Student: How can an antibody cover exposed hydrophobic side chains while accommodating the charges among them? That is the problem posed by this HTH HARE-type domain-containing protein from Actinomycetes.

Target: MPMPPPKASTEGPRDRQVFHEMGQIVRALEARGPQPVDELRSLVGADFWEGDRFESALAFAIADGLVHRGPGGVISPSG

Starting Fv: VH: EVQLVESGGGLVQPGRSLRLSCAASGFTFDYSKMNWVRQAPGKGLEWVSGIYSFAGITSYADSVQGRFTISRDNGKNSLYLQMNSLRAEDTALYFCAKSIMSPERRGALDVWGQGTMVTVSS VL: QSELTQPRSVSGSPGQSVTISCTGSSSILGAGSLVHWYQQHPGKAPKLLISGNSYRESGVPDRFSGSKSGNTASLTISGLQAEDEADYYCQSKVASNRKYVFGTGTDVTVL

Predicted structure:
């Protein structure tokens, strides 16, 4: 039996997971300073995450002003 | 049912301190961005401060920076605002509010308390 | 500086449409920004009406709609009703920043 799709506008388990993943990114950058995106993926263990979860969490962290993307794809804490 | 209930408001003299509390229920507080928003009598809404549940990441309006401290206790589902060096212009109804973190709606405040009144007067 | 400007008041007769503008700098309302709208009746907490520029929140009547073009967001109330008499606020955030910004607020009067 197919499961009903989650409500698109309602916060759910996926939204909480992305929030948690944003926190992992922010904490890694606070601990290690600026990182290229690939190094940041490794630092947070994102190779074990579902395909696009890291990119989504990073995009939201940038959008919220928690981190910023600089030249050459280096991600920095937004202090 | 999702609820936010503020408390700790009152009448205080300029230069004194006050601590506001907000009790949260009905959602996963550990995965939230929480905010304080104030409204002076007869005036508009002013965002005061925000805090993420992770890393203690905080932010403040320029008008309160250095005087107010936002904090949270995820174990008690509670949000706090320590207000030091209060001024007459801090007189307002203070609301606790929850940010939406969903991509399409991110940053909207979907849950509000009813507010707690702070009056700073001689 | 970091401000979202709204008209102080707008008015309309029952059944008519009113539109509330919300204007700011590109650092607040530029491309990729999200604008949210709140209704506040006297003595009540604000209520989220529209999020993400145009998403109508659950339980909000179809007569409320939001849009954004350039550095201007708009809330339109079509088919104005007496209960729509309230204050309305837009809200967004400063780009790449953790600070939220509310608009100056608009008093809607139903004639």
């Amino acid at each position: 039996m197919p499961m009903p799709p989650p409500k698109a506008s309602t916060e759910g388990p996926r939204d909480r997971q992305v929030f948690h993943e944003m926190g992992q990114i922010v904490r890694a950058l606070e601990a290690r300073g600026p990182q290229p995106v690939d190094e940041l993926r490794s630092l947070v263990g994102a190779d074990f995450w579902e395909g696009d979860r890291f990119e989504s969490a990073l995009a939201f962290a940038i959008a919220d002003g928690l981190v910023h993307r600089g030249p050459g794809g280096v991600i920095s804490p937004s202090g | 049912e999702v609820q936010l209930v503020e408390s700790g408001g009152g009448l205080v003299q300029p230069g004194r301190s006050l601590r506001l509390s907000c009790a949260a229920s009905g959602f996963t507080f550990d995965y939230s961005k929480m905010n304080w928003v104030r409204q002076a009598p007869g005036k508009g809404l002013e965002w005061v401060s925000g805090i993420y549940s992770f890393a203690g990441i905080t932010s403040y309006a320029d008008s309160v920076q250095g005087r107010f401290t936002i904090s949270r206790d995820n174990g008690k589902n509670s949000l706090y605002l320590q207000m030091n060096s209060l001024r007459a212009e801090d007189t307002a109804l203070y609301f606790c509010a929850k940010s939406i973190m969903s991509p399409e709606r991110r940053g909207a405040l979907d849950v509000w308390g009813q507010g707690t009144m702070v009056t700073v007067s001689s | 500086q970091s401000e979202l400007t709204q008209p102080r008041s707008v008015s309309g007769s029952p059944g008519q449409s009113v539109t509330i503008s919300c204007t700011g700098s590109s650092s607040i309302l530029g491309a990729g920004s999200l604008v949210h709208w709140y209704q506040q009746h006297p003595g009540k907490a604000p209520k989220l009406l529209i999020s993400g520029n145009s998403y109508r929140e659950s339980g909000v009547p179809d007569r409320f709609s939001g849009s954004k073009s350039g550095n201007t967001a708009s809330l339109t109330i079509s088919g104005l009703q007496a209960e729509d008499e309230a204050d309305y606020y837009c809200q967004s955030k400063v780009a790449s920043n953790r600070k939220y910004v509310f608009g100056t607020g608009t008093d809607v009067t139903v004639l």

Tutor: Every structure and outcome here is computed, not measured. Numbering is sequential along each chain. Antibody residues carry HC (heavy chain) or LC (light chain), and unprefixed residues are the target's. The template is the best design so far.

Student: Is HC T28D with HC I100V and LC K93Y worth synthesizing for tighter binding? HC Thr28 contacts Arg16, HC Ile100 lacks a steady partner, and LC Lys93 touches Asp64 and hydrogen-bonds to Ala63's backbone.

Tutor: Likely yes: predicted binding improves, making this the template. HC Asp28 forms a salt bridge with Arg16, HC Val100 grazes Glu11, and LC Tyr93 hydrogen-bonds to Asp64's backbone, though HC Arg106 loses its bridge to Asp64. No substitution can take sole credit.

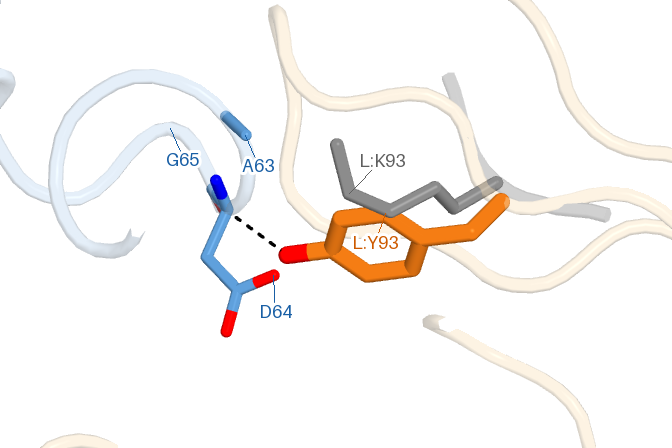
LC K93Y, with the old side chain gray, the new one orange, and target Ala63, Asp64 and Gly65 blue. Throughout, dashed lines are the polar contacts of just the one model drawn; the text follows the consensus of the predictions, so the two can differ.

Student: HC Val100 only grazes Glu11. Does reverting it, HC V100I, outperform the template?

Tutor: No, they are predicted to perform alike. Isoleucine is equally peripheral, so this position probably contributes little to the preceding gain.

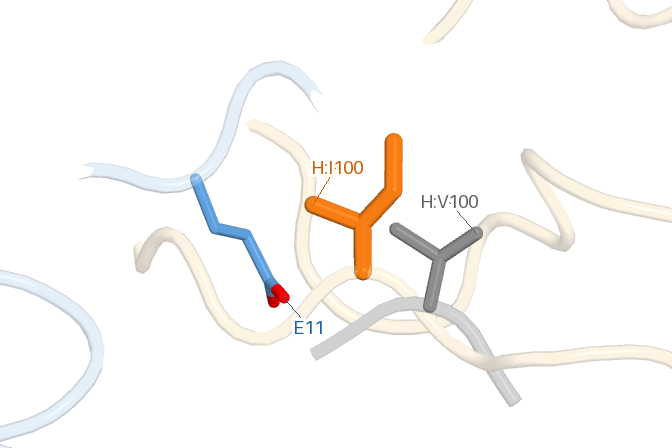
HC V100I beside Glu11.

Student: HC Ala55 brushes Val26 and Arg27. What does HC A55W do to engagement?

Tutor: It probably weakens it. Tryptophan reaches Phe19, Met22, Gly23 and Leu66, but HC Phe54 loses Met22, Gly23 and Leu66. The new ring seems to displace a well-seated neighbor.

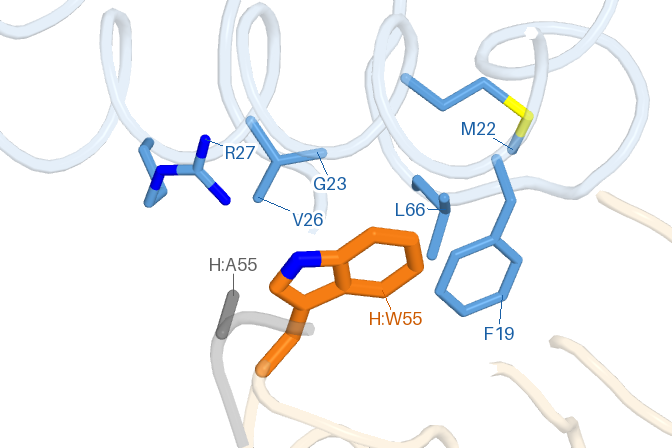
HC A55W with Phe19, Met22, Gly23 and Leu66.

Student: LC Tyr93 rests against Asp64 and bonds to its backbone. Is LC Y93F worth making?

Tutor: Probably not; predicted binding is unchanged. Phenylalanine keeps the packing without the hydrogen bond, suggesting the hydroxyl is dispensable.

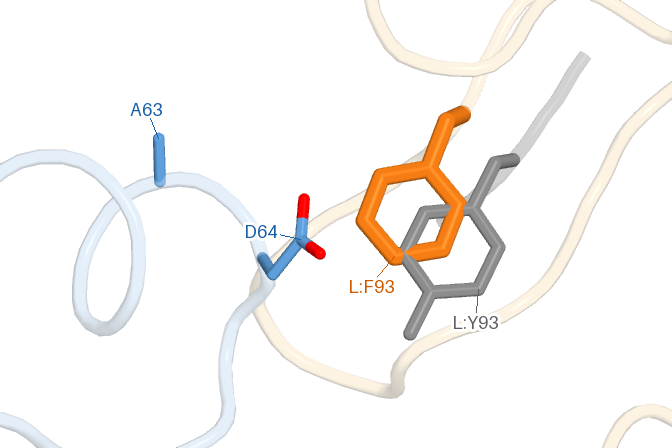
LC Y93F beside Ala63 and Asp64.

Student: LC Gly32 has no lasting target contact. Does LC G32D beat the template?

Tutor: No, they rank alike in the predictions. Aspartate finds no partner either.

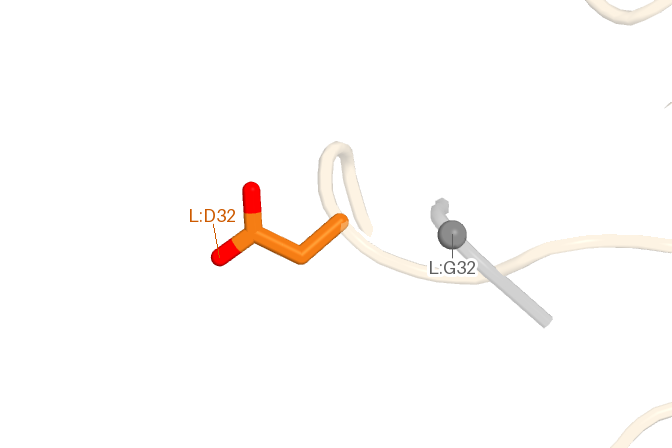
LC G32D, with no target residue close enough to draw.

Student: What follows from LC Y93E, replacing the ring against Asp64?

Tutor: Probably weaker engagement. Glutamate still touches Asp64, but brings negative charges together. That repulsion likely outweighs contacts gained elsewhere.

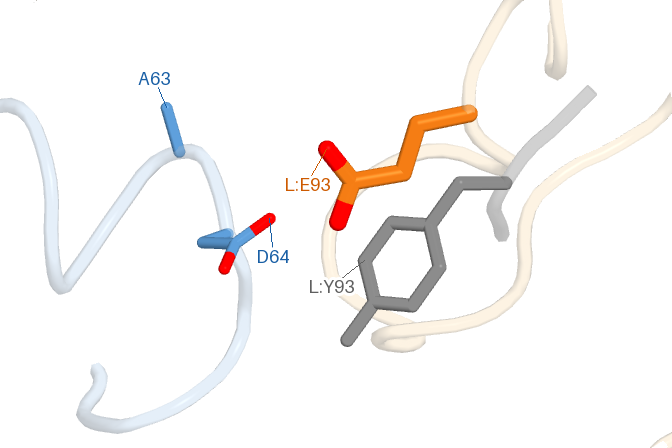
LC Y93E beside Ala63 and Asp64.

Student: Is HC V100Y worth synthesizing, given valine's faint contact with Glu11?

Tutor: Probably not; modelled binding stays level. Tyrosine lies against Glu11 and hydrogen-bonds to Thr10, perhaps only repaying the cost of displacing water.

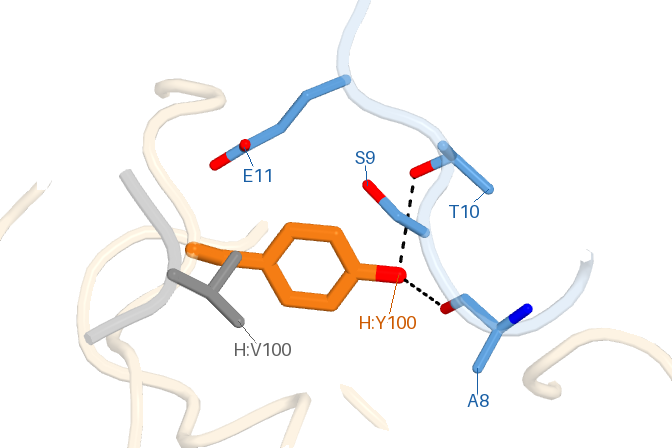
HC V100Y with Ala8, Ser9, Thr10 and Glu11.

Student: HC Ser32 just reaches Phe19. Does HC S32M outperform the template?

Tutor: No, it is predicted to underperform. Methionine adds contacts with Glu11 and Arg16, which don't explain the decline, though a greasy chain may suit those charges poorly.

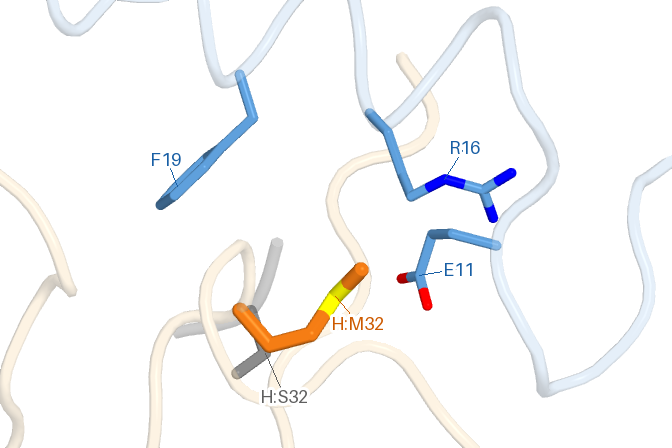
HC S32M with Glu11, Arg16 and Phe19.

Student: Predict the effect of HC F54Y, HC S99T and LC R98G together. HC Phe54 covers Phe19, Met22, Gly23, Val26 and Leu66; HC Ser99 skims Glu11; LC Arg98 bonds to the backbones of Gly65, Ser78 and Gly79.

Tutor: Probably far weaker engagement. The complex cannot be placed reliably, so the new contacts are unknown. A hydroxyl in a hydrophobic patch or the loss of arginine's bonds could be responsible, but neither is isolated.

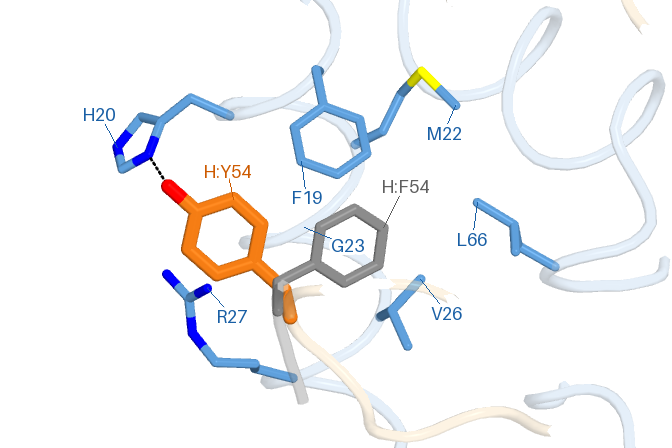
HC F54Y with Phe19, Met22, Gly23, Val26 and Leu66.

Student: Back at the valine grazing Glu11, is HC V100L worth making?

Tutor: Probably not; expected binding is similar. Leucine meets Glu11 more fully, and HC Arg106 trades contact with Ala63 for a salt bridge to Asp64. The position appears tolerant.

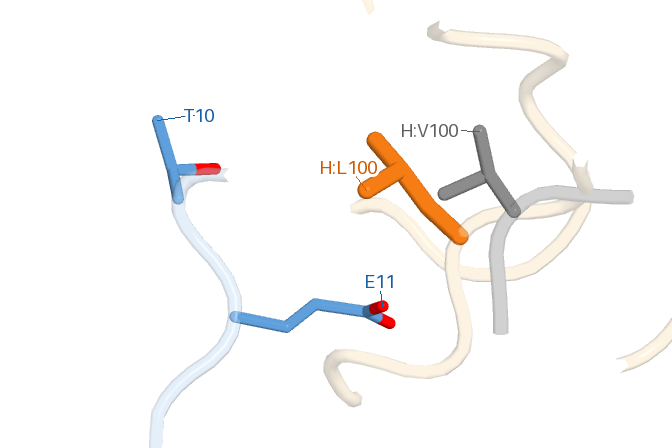
HC V100L beside Thr10 and Glu11.

Student: HC Met101 touches Phe19, and its backbone hydrogen-bonds to Glu11. Does HC M101I outperform the template?

Tutor: Yes, by a large predicted margin, and it becomes the template. Isoleucine keeps the bond and nestles against Glu11, Asp15, Arg16 and Phe19. Its branched, less flexible side chain may fit this helix face more snugly. HC Arg105 also gains contact with Ser9, and LC Tyr55 with Lys7.

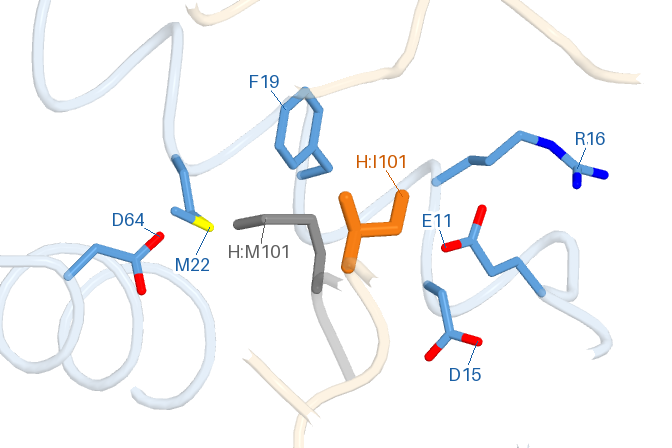
HC M101I with Glu11, Asp15, Arg16 and Phe19.

Student: HC Val100 still skims Glu11. What does HC V100I do on this template?

Tutor: Probably nothing to engagement. Isoleucine holds no steady contact, again suggesting a peripheral position.

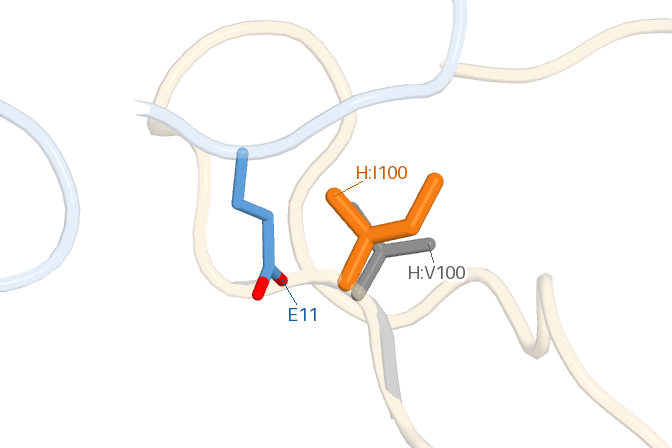
HC V100I near Glu11.

Student: HC Ser53 lightly touches Phe19. Is HC S53L worth synthesizing?

Tutor: No, it is predicted to bind far worse. Leucine finds no stable partner, and the HC Arg105 contact with Ser9 and LC Tyr55 contact with Lys7 disappear. Its bulk may shift the binder's seating.

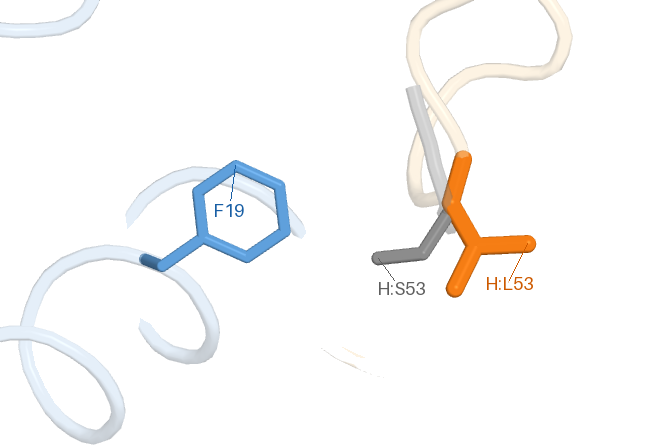
HC S53L near Phe19.

Student: Does combining HC Y31E, HC I101M and HC S102R beat the template? HC Tyr31 lies on Arg16, Phe19 and His20; HC Ile101 contacts Glu11, Asp15, Arg16 and Phe19; HC Ser102 brushes Ala8, Glu11 and Asp15.

Tutor: No, it falls far behind in the predictions, although HC Glu31 hydrogen-bonds to His20 and HC Arg102 forms a salt bridge with Asp15. HC Met101 loses Asp15 and Arg16. Undoing the favorable isoleucine probably contributes, but the other substitutions' shares are unknown.

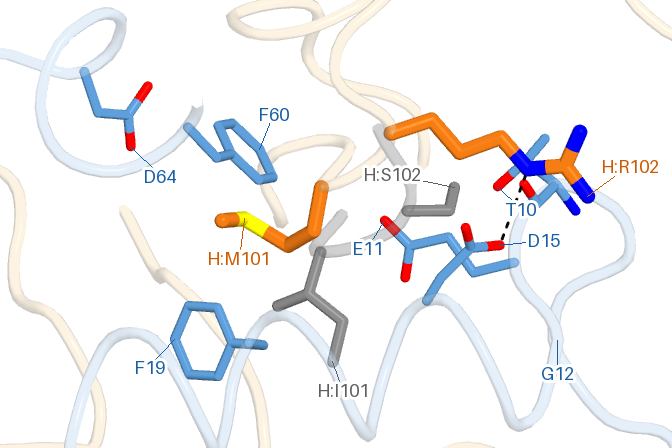
HC I101M and HC S102R with Thr10, Glu11, Asp15, Phe19 and Phe60.

Student: LC Arg98 now rests on Gly65. What is the consequence of LC R98Y?

Tutor: Probably weaker engagement. Tyrosine retains that contact, but HC Tyr52 loses its packing against Asp64, and LC Tyr55 against Lys7. A rigid ring may fit here less easily than flexible arginine.

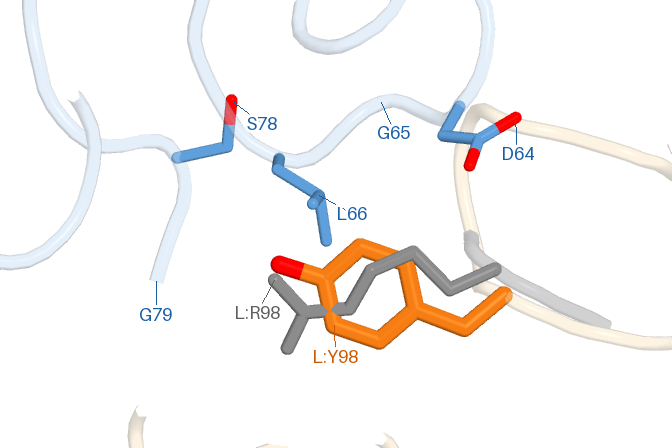
LC R98Y with Asp64, Gly65 and Leu66.

Student: HC Pro103 sits against Phe60. Is HC P103W worth making?

Tutor: Likely yes; predicted binding improves, and this becomes the template. Tryptophan spans Ala59, Phe60 and Ala63, plausibly burying more hydrophobic surface. HC Arg106 also reaches Phe60, and HC Lys33 reaches Phe19.

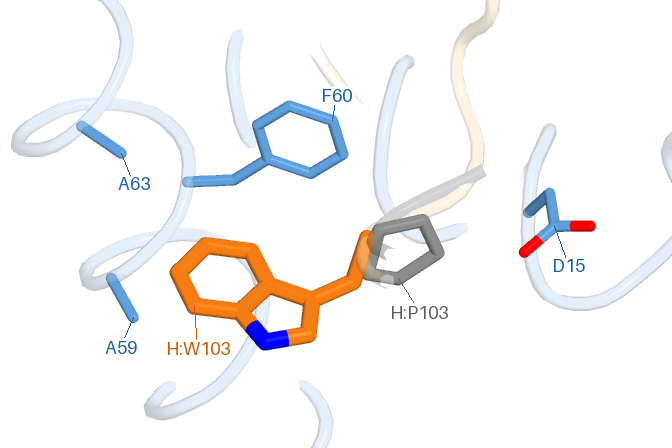
HC P103W with Ala59, Phe60 and Ala63.

Student: HC Ile57 touches Leu66. Does HC I57E outperform the template?

Tutor: No, their computed performance is alike, so isoleucine stays. Glutamate contacts Val26 and Leu66 but approaches Glu30, so packing and repulsion may cancel.

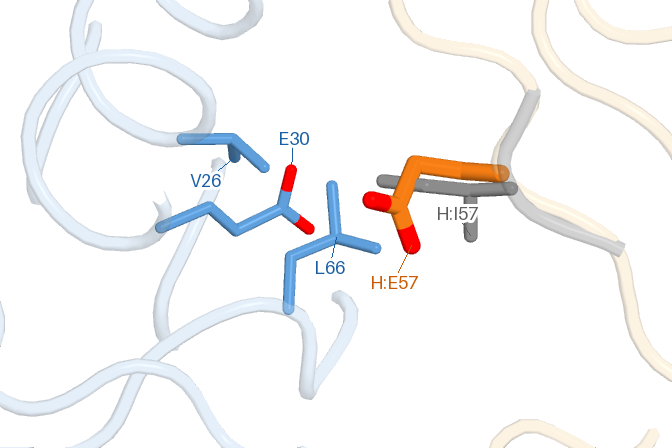
HC I57E with Val26, Glu30 and Leu66.

Student: Which design is best overall?

Tutor: The one carrying HC T28D, HC I100V, HC M101I, HC P103W and LC K93Y. It is predicted to bind far better than the start, with a confidently modelled interface.

Final Fv: VH: EVQLVESGGGLVQPGRSLRLSCAASGFDFDYSKMNWVRQAPGKGLEWVSGIYSFAGITSYADSVQGRFTISRDNGKNSLYLQMNSLRAEDTALYFCAKSVISWERRGALDVWGQGTMVTVSS VL: QSELTQPRSVSGSPGQSVTISCTGSSSILGAGSLVHWYQQHPGKAPKLLISGNSYRESGVPDRFSGSKSGNTASLTISGLQAEDEADYYCQSYVASNRKYVFGTGTDVTVL

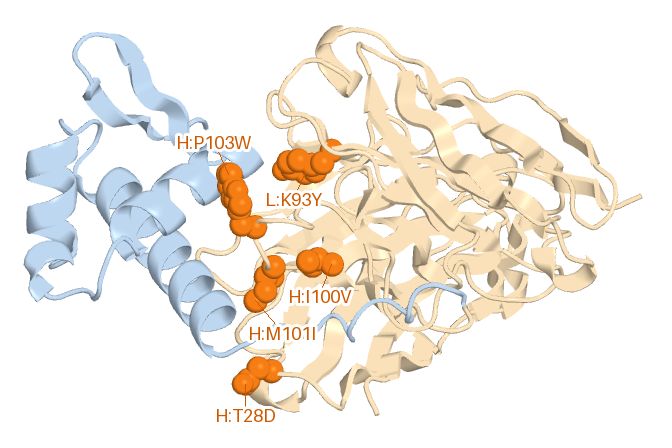
The final complex, with the target pale blue, the binder pale orange, and side chains that differ from the start as orange spheres.

Student: What does this target want from a binder?

Tutor: The predictions favor well-fitted hydrophobic side chains on its helices. The clearest evidence is for branched HC Ile101 beside Phe19 and broad, aromatic HC Trp103 over Phe60. HC Tyr31, HC Tyr52 and HC Phe54 also surround Phe19, while HC Lys98 pairs with Glu11. They favor an uncharged ring at LC 93 and arginine over tyrosine at LC 98. HC Asp28 sits against Arg16, though its separate value is untested.

They disfavor bulk at HC 32, HC 53 and HC 55, and an acid at LC 93 facing Asp64. The substitutions tried at HC 57, HC 100 and LC 32 make little difference. An added contact is not enough by itself, so check what it displaces and which charges it brings together.